Engineer: The target is a bacterial lactoylglutathione lyase, or possibly one domain of it: MIHHVSVGTNDVDRARAFYDPLMALLGYRNVRDYPHSLDYGVTDVVFCVETPVNGERASAGNGVHICFEAADRETVREFYRLALKLGGTDEGAPGTRPNYDAHYYGAFVRDPDGNKIEAVTFVAK

The starting binder is a nanobody, numbered sequentially along its chain: QVQLVESGGGLVQAEGSLRLSCLVSGDISNVRSMGWYRQAPGKQREFVARITPADITIYADSVRGRFTISKDNSKKTLYLQMGSLQPEDTAVYYCRLEKRTSYWGQGTQVTVSS

A model of the two together, with the target as the first chain:
Amino acid sequence: MIHHVSVGTNDVDRARAFYDPLMALLGYRNVRDYPHSLDYGVTDVVFCVETPVNGERASAGNGVHICFEAADRETVREFYRLALKLGGTDEGAPGTRPNYDAHYYGAFVRDPDGNKIEAVTFVAK
Amino acid sequence: QVQLVESGGGLVQAEGSLRLSCLVSGDISNVRSMGWYRQAPGKQREFVARITPADITIYADSVRGRFTISKDNSKKTLYLQMGSLQPEDTAVYYCRLEKRTSYWGQGTQVTVSS
């Protein structure tokens, strides 16, 4: 089991404006109050957004994405709509993908730093 | 472990109102959301409404504007205020609590007569 995942940002304030509402929609909150990172979870941190420790510019990894579990299909649709409103980029509209799984319902966006993220549910309708 | 007990269901005439309650007992740490689902006879269970710890609400299109989800954290209780009820709202209503996995109540029957 992965304990947590971290992605990079070049602008923590911009990332906060994007991720605070999206993570809240998924039932997470920023559980720590650090000026150069965002640390989302319920009690323990599970997803971080931070500037790189080495001081160089953050970049998205080609072929990497982070997938969040969503409670239901309505949450997947709202995740996508809200992410685009908040400055994300479309990478796949909400829908089924029969090649993956019969119950799959998911959406993909990129955050403002280019990190690819997904919200998914396997809960029927 | 968590237990959910729904109440407030019953028989009501069309255009009437009901308020459902869901009492939560047990360990409520790490709750990601709570919500209501419903299942009419012969149909699949469908989403009705959800609320997050930050009070973000999501509604199915069929109930938006007529139903209101809310919670009282001090009483460990989730509510569903149902207004302008129609016969198609007839179903068993289930409370759901989402942690790492989901917990479900036993359901409460709502019957809307024409």
């Amino acid at each position: 089991m992965i304990h947590h995942v971290s992605v990079g940002t070049n602008d923590v304030d911009r990332a906060r404006a994007f991720y605070d509402p999206l993570m809240a929609l998924l039932g997470y909150r920023n559980v720590r109050d650090y000026p150069h990172s965002l640390d989302y979870g319920v009690t323990d941190v599970v997803f971080c957004v931070e500037t790189p420790v080495n001081g160089e510019r953050a970049s998205a990894g080609n072929g990497v994405h982070i997938c969040f579990e969503a409670a239901d299909r309505e949450t997947v649709r709202e995740f996508y709509r809200l992410a685009l409103k908040l400055g994300g980029t479309d990478e796949g509209a909400p829908g089924t993908r029969p090649n993956y799984d019969a119950h799959y319902y998911g959406a993909f966006v990129r955050d403002p730093d280019g990190n690819k993220i997904e919200a998914v549910t396997f809960v029927a309708k | 472990q968590v237990q959910l007990v729904e109440s407030g269901g019953g028989l009501v005439q069309a255009e009437g109102s009901l308020r459902l309650s869901c009492l939560v007992s047990g360990d409520i740490s790490n709750v990601r959301s709570m919500g209501w689902y419903r299942q009419a006879p012969g149909k699949q269970r469908e989403f009705v409404a959800r609320i997050t710890p930050a009070d973000i609400t999501i509604y199915a299109d069929s109930v938006r504007g007529r139903f209101t989800i809310s919670k009282d954290n001090s009483k460990k209780t989730l509510y569903l205020q149902m207004g302008s009820l129609q016969p198609e709202d007839t179903a068993v209503y289930y409370c759901r609590l989402e942690k790492r996995t989901s917990y479900w109540g036993q359901g409460t029957q709502v019957t809307v007569s024409s």

Where does it sit?

Analyst: Against the target's helical residues A24, L25, E74 and T75, the loops around G27, V42 and D72, and E69 on a strand. The nanobody uses all three CDR loops, along with its framework residue F47. Every structure and binding change here is a computational prediction, not an observation.

Engineer: The first candidate has P to I at position 53, in CDR2, and E to D at position 98, in CDR3. The proline grazes target G27, and the glutamate rests on target A71. What happens?

Analyst: The pair is predicted to improve binding and becomes the working design. I53 lies against target G27 and V42, while D98 only brushes A71. Binder T52 gains a hydrogen bond to the target backbone, though binder R50 loses one. Added nonpolar contact may help, but this candidate cannot separate the mutations.

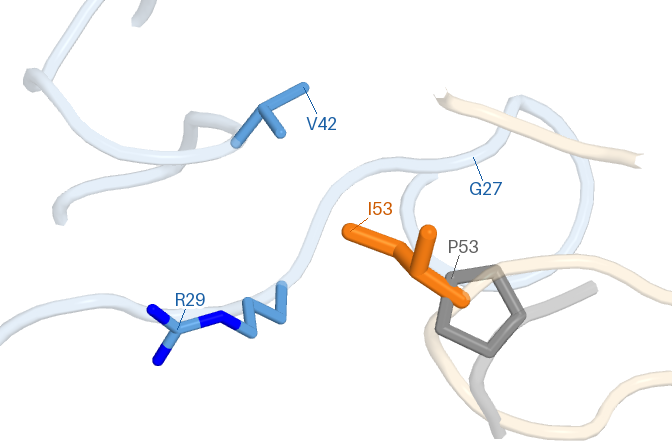
P to I at position 53 near target G27, R29 and V42, with the old side chain gray, the new one orange and target residues blue. These views use one predicted model apiece and draw its polar contacts as dashes; the discussion ignores those that don't recur across predictions.

Engineer: What about R to S at position 96? That CDR3 arginine hydrogen-bonds to the backbone of target A71.

Analyst: The predicted effect is positive, so S96 joins the working design. Serine makes no lasting contact, but binder D98 settles onto target A71 and binder R32 onto target E69. Removing a bulky charge may let its neighbors fit better.

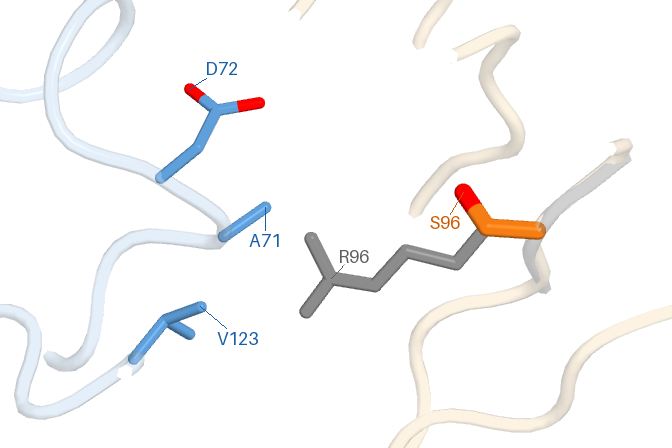
R to S at position 96, with target A71, D72 and V123.

Engineer: Take I to S at position 58 with R to F at position 100. The CDR2 isoleucine touches target L25 and T75, and the CDR3 arginine skims target M1.

Analyst: This is predicted to impair binding severely, and no reliable pose emerges. Serine would give up nonpolar contact and phenylalanine removes a charge, so either could be responsible.

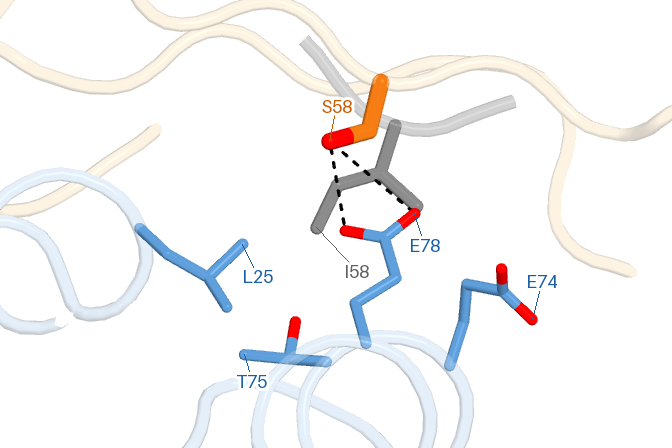
I to S at position 58, with target L25, E74, T75 and E78.

Engineer: And R to V at position 50 with I to R at position 58? R50, in CDR2, touches target A71 and forms a salt bridge with D72, while I58 covers target L25 and T75.

Analyst: The predicted effect is strongly negative, leaving the placement uncertain. Valine cannot form the salt bridge, and arginine would put a charge beside a leucine. Both may contribute.

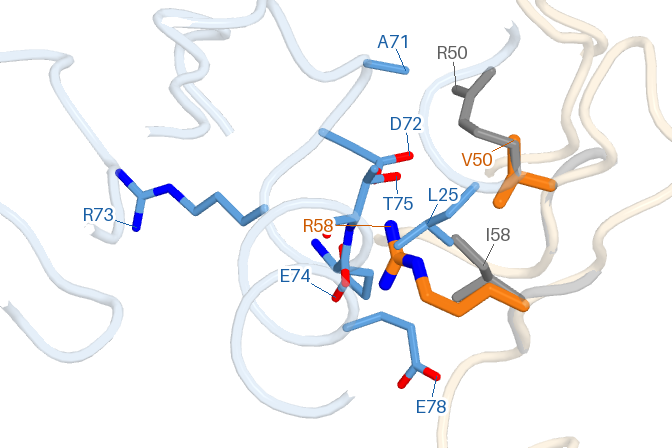
R to V at position 50 and I to R at position 58, laid onto the earlier pose near target L25, D72 and T75.

Engineer: Suppose we have I to K at position 53 and I to V at position 58. These isoleucines meet target G27 and V42, and target L25 and T75, respectively.

Analyst: Predicted binding suffers badly, with no dependable complex. Lysine brings charge to a nonpolar contact and valine has less reach, but their effects cannot be untangled.

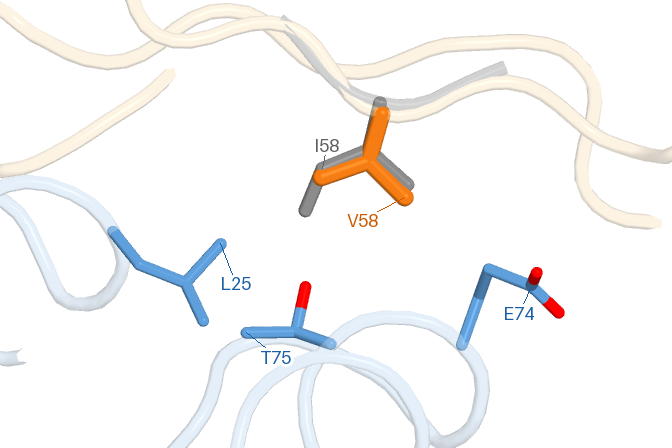
I to V at position 58, with target L25, E74 and T75.

Engineer: How does R to Q at position 50 fare alone, replacing the arginine paired with target D72?

Analyst: It is predicted to impair binding greatly, and the pose becomes unreliable. Glutamine is polar but shorter and neutral, which suggests that this spot needs arginine's charge, reach or both.

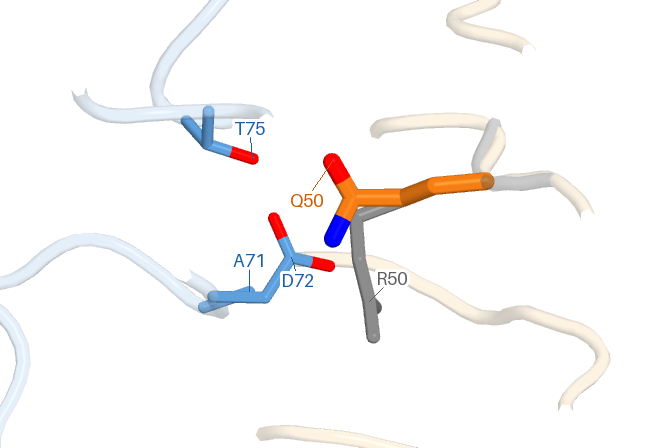
R to Q at position 50, laid onto the earlier pose beside target A71, D72 and T75.

Engineer: Over in CDR1, consider R to M at position 32. The arginine hydrogen-bonds to target Y28 and the backbones of L26 and E69, forms a salt bridge with E69, and touches G27 and V42.

Analyst: The predicted effect is heavily negative, without a trustworthy pose. Methionine is long and flexible too, but it probably cannot stand in for the charged tip that donates those hydrogen bonds.

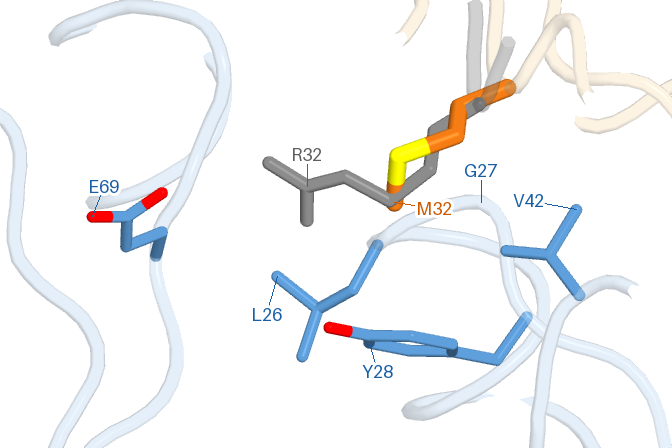
R to M at position 32, with target L26, G27, Y28, V42 and E69.

Engineer: What of I to N at position 56 plus I to K at position 58? I56, in CDR2, lies on target A24 and L25, and I58 on target L25 and T75.

Analyst: Together they are predicted to impair binding sharply, and the nanobody has no clear placement. Both residues flanking target L25 turn polar, plausibly spoiling a hydrophobic patch, though neither is isolated.

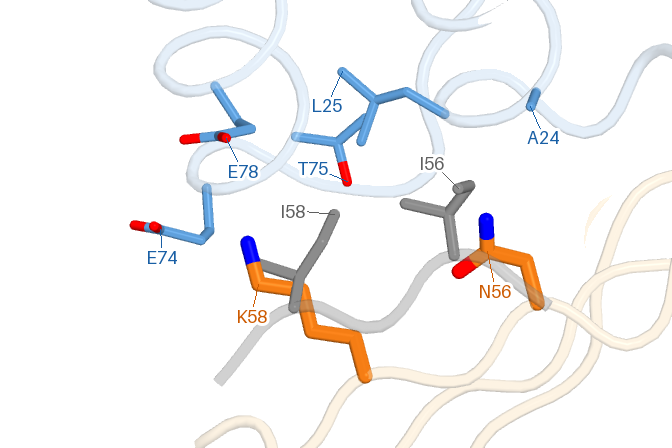
I to N at position 56 and I to K at position 58, with target A24, L25 and T75.

Engineer: Then T to G at position 52? This CDR2 threonine hydrogen-bonds to the backbone of target A24 and touches L25 and G27.

Analyst: The effect on predicted binding is large and negative, and no convincing complex forms. Glycine removes the side chain and may also loosen the loop.

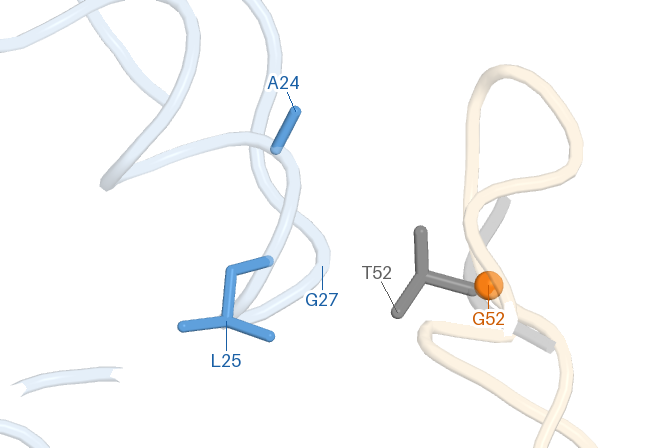
T to G at position 52, with target A24, L25 and G27.

Engineer: How about I to Y at position 53, where isoleucine sits against target G27 and V42?

Analyst: That is predicted to impair binding. Tyrosine instead leans on target R29 and hydrogen-bonds to it, while binder R32 loses its bond to the target L26 backbone and binder T52 leaves target G27. The ring seems to gain its contact at the neighbors' expense.

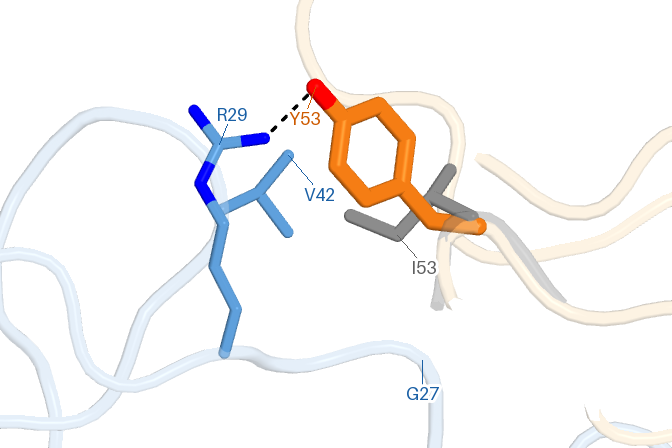
I to Y at position 53, with target G27, R29 and V42.

Engineer: Another candidate combines R to K at position 32 and S to V at position 33. R32 has its network around target L26, Y28 and E69, and S33 just brushes target A71.

Analyst: The predicted effect is very negative, with the pose unresolved. Lysine keeps the charge but lacks arginine's broad hydrogen-bonding tip. Valine's extra bulk could also be the cause.

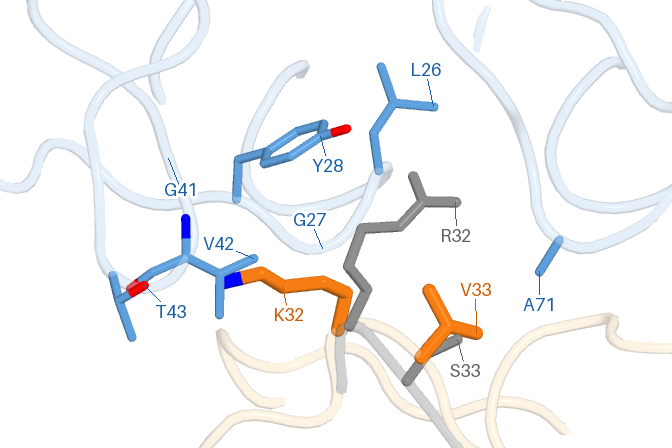
R to K at position 32 and S to V at position 33, laid onto the earlier pose near target L26, Y28, V42 and A71.

Engineer: And S to T at position 33 with I to L at position 58? The serine grazes target A71, and the isoleucine contacts target L25 and T75.

Analyst: These are predicted to impair binding substantially. T33 skims target L26, G27 and A71, and L58 keeps the old contacts while adding target E74 and E78. Binder R32 no longer rests against target E69, but the contacts don't readily explain so large a drop.

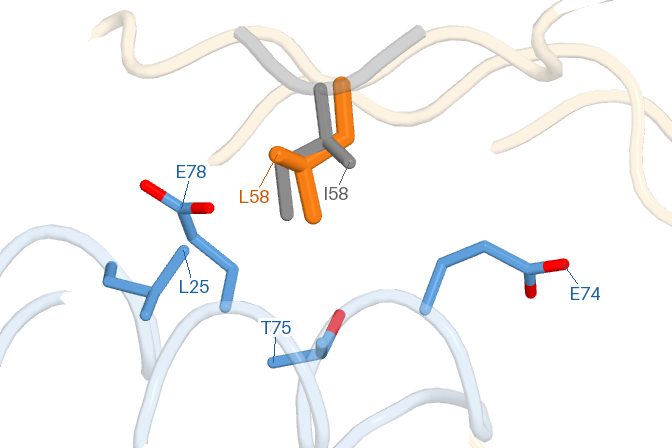
I to L at position 58, with target L25, E74, T75 and E78.

Engineer: What does R to H at position 32 do, given the arginine's bonds to target L26, Y28 and E69?

Analyst: Its predicted effect is strongly negative. Histidine still touches target Y28 and V42 and hydrogen-bonds to the G27 backbone, but the links to L26 and E69 vanish. Shorter and mostly neutral, it apparently cannot span the same partners.

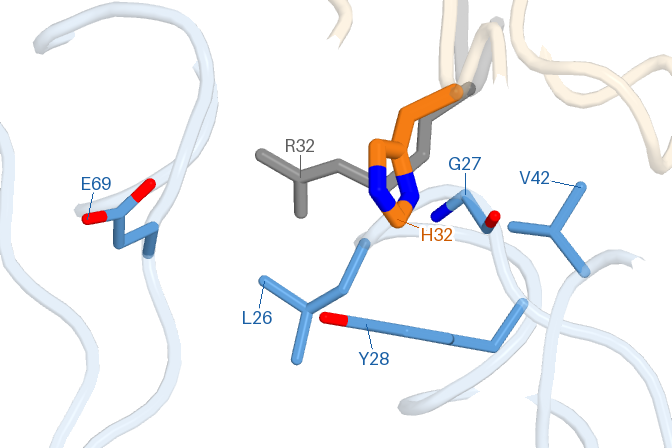
R to H at position 32, with target L26, G27, Y28, V42 and E69.

Engineer: Consider R to P at position 32 with R to L at position 50. Those arginines form salt bridges with target E69 and D72, respectively.

Analyst: The combination is predicted to impair binding drastically and yields no credible pose. Neither replacement can pair with an acid, consistent with the losses from single mutations at each position.

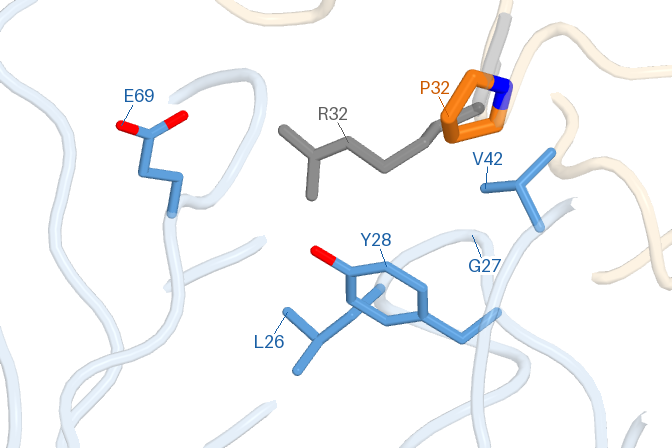
R to P at position 32, laid onto the earlier pose among target L26, G27, Y28, V42 and E69.

Engineer: What about I to P at position 56, the residue lying on target A24 and L25?

Analyst: Here the predicted effect is negative. Proline touches the same residues, so the contacts alone don't account for it. It may cover them less fully or strain the loop.

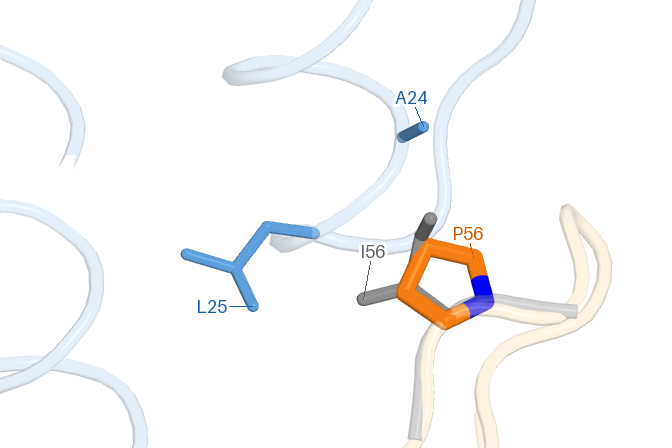
I to P at position 56, with target A24 and L25.

Engineer: And I to P at position 53, restoring the starting residue where isoleucine meets target G27 and V42?

Analyst: Reverting is predicted to impair binding. Proline only grazes G27, binder R32 and T52 lose touch with that glycine, and binder A54 leaves target A24. This isolates a benefit of I53, which likely helps seat its neighbors.

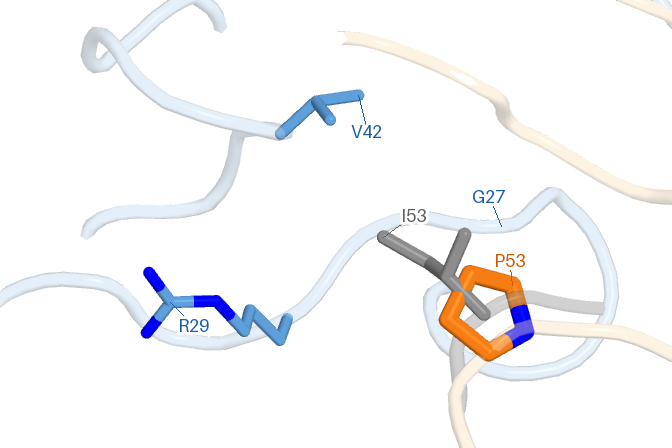
I to P at position 53, with target G27, R29 and V42.

Engineer: Take I to F at position 53 with I to L at position 56. I53 contacts target G27 and V42, and I56 target A24 and L25.

Analyst: The predicted effect is negative and large. F53 keeps V42 but trades G27 for target R29, and L56 retains only L25. As with tyrosine at 53, binder R32 loses its bond to target L26. The ring may again disturb the fit, though leucine could share the blame.

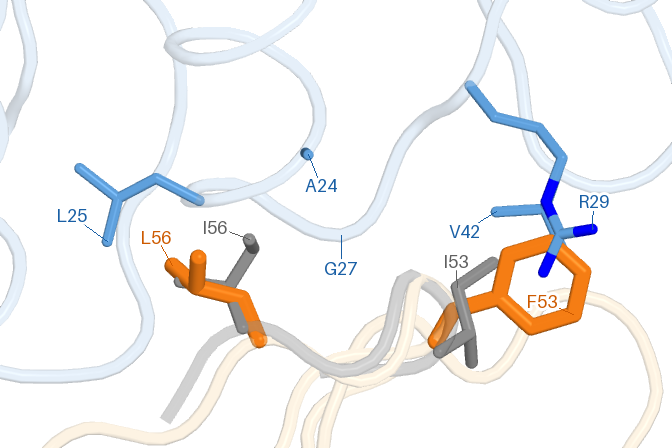
I to F at position 53 and I to L at position 56, with target A24, L25, G27, R29 and V42.

Engineer: How does I to Y at position 56 fare, replacing the isoleucine on target A24 and L25?

Analyst: It is predicted to improve binding greatly and enters the working design. Tyrosine keeps both contacts, extends to target E78 and L82, and hydrogen-bonds to E78. Binder N30 loses its hydrogen bond to target T43, and binder R32 rests less on target E69. The ring probably bridges the two helices, with its hydroxyl suiting the glutamate.

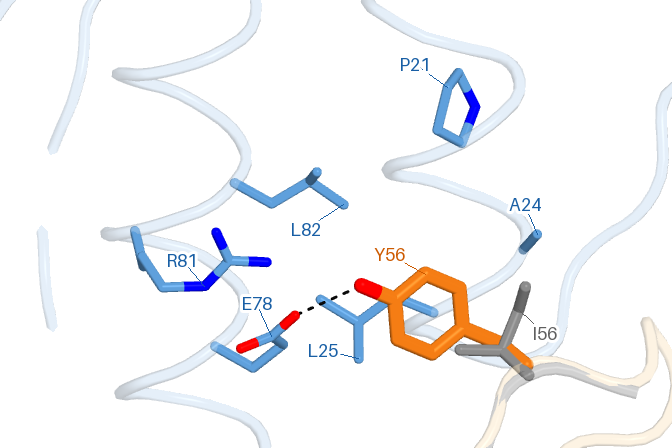
I to Y at position 56, with target A24, L25, E78 and L82.

Engineer: Which design is best overall?

Analyst: That one, carrying I53, Y56, S96 and D98. It is predicted to bind far better than the start, with a confidently modelled interface: QVQLVESGGGLVQAEGSLRLSCLVSGDISNVRSMGWYRQAPGKQREFVARITIADYTIYADSVRGRFTISKDNSKKTLYLQMGSLQPEDTAVYYCSLDKRTSYWGQGTQVTVSS

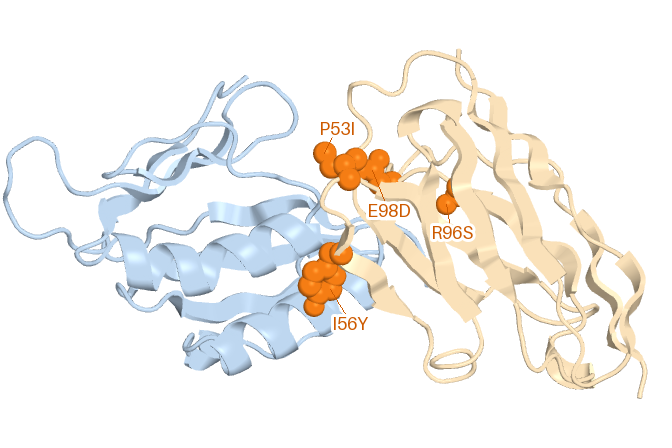
The final complex, with the target pale blue, the binder pale orange and side chains that differ from the start as orange spheres.

Engineer: So what does this target want from a binder?

Analyst: The predictions favor arginine at binder position 32, bonding to the target backbone at L26 and E69, and arginine at 50, paired with target D72. In the final model, binder Y37 and F47 also meet D72, and binder R100 forms a salt bridge with target E69.

In CDR2, they favor threonine at 52 against target A24 and L25, isoleucine at 53 over target G27 and V42, and tyrosine at 56 reaching target E78 and L82. Isoleucine at 58 looks worth keeping, although it is only ever changed alongside another residue. At 96, a small serine is preferred to arginine.

They argue against replacing the arginines at 32 or 50, glycine at 52, proline at 53 or 56, and aromatic rings at 53. Polar replacements for the CDR2 isoleucines also look risky, though that evidence comes only from paired mutations.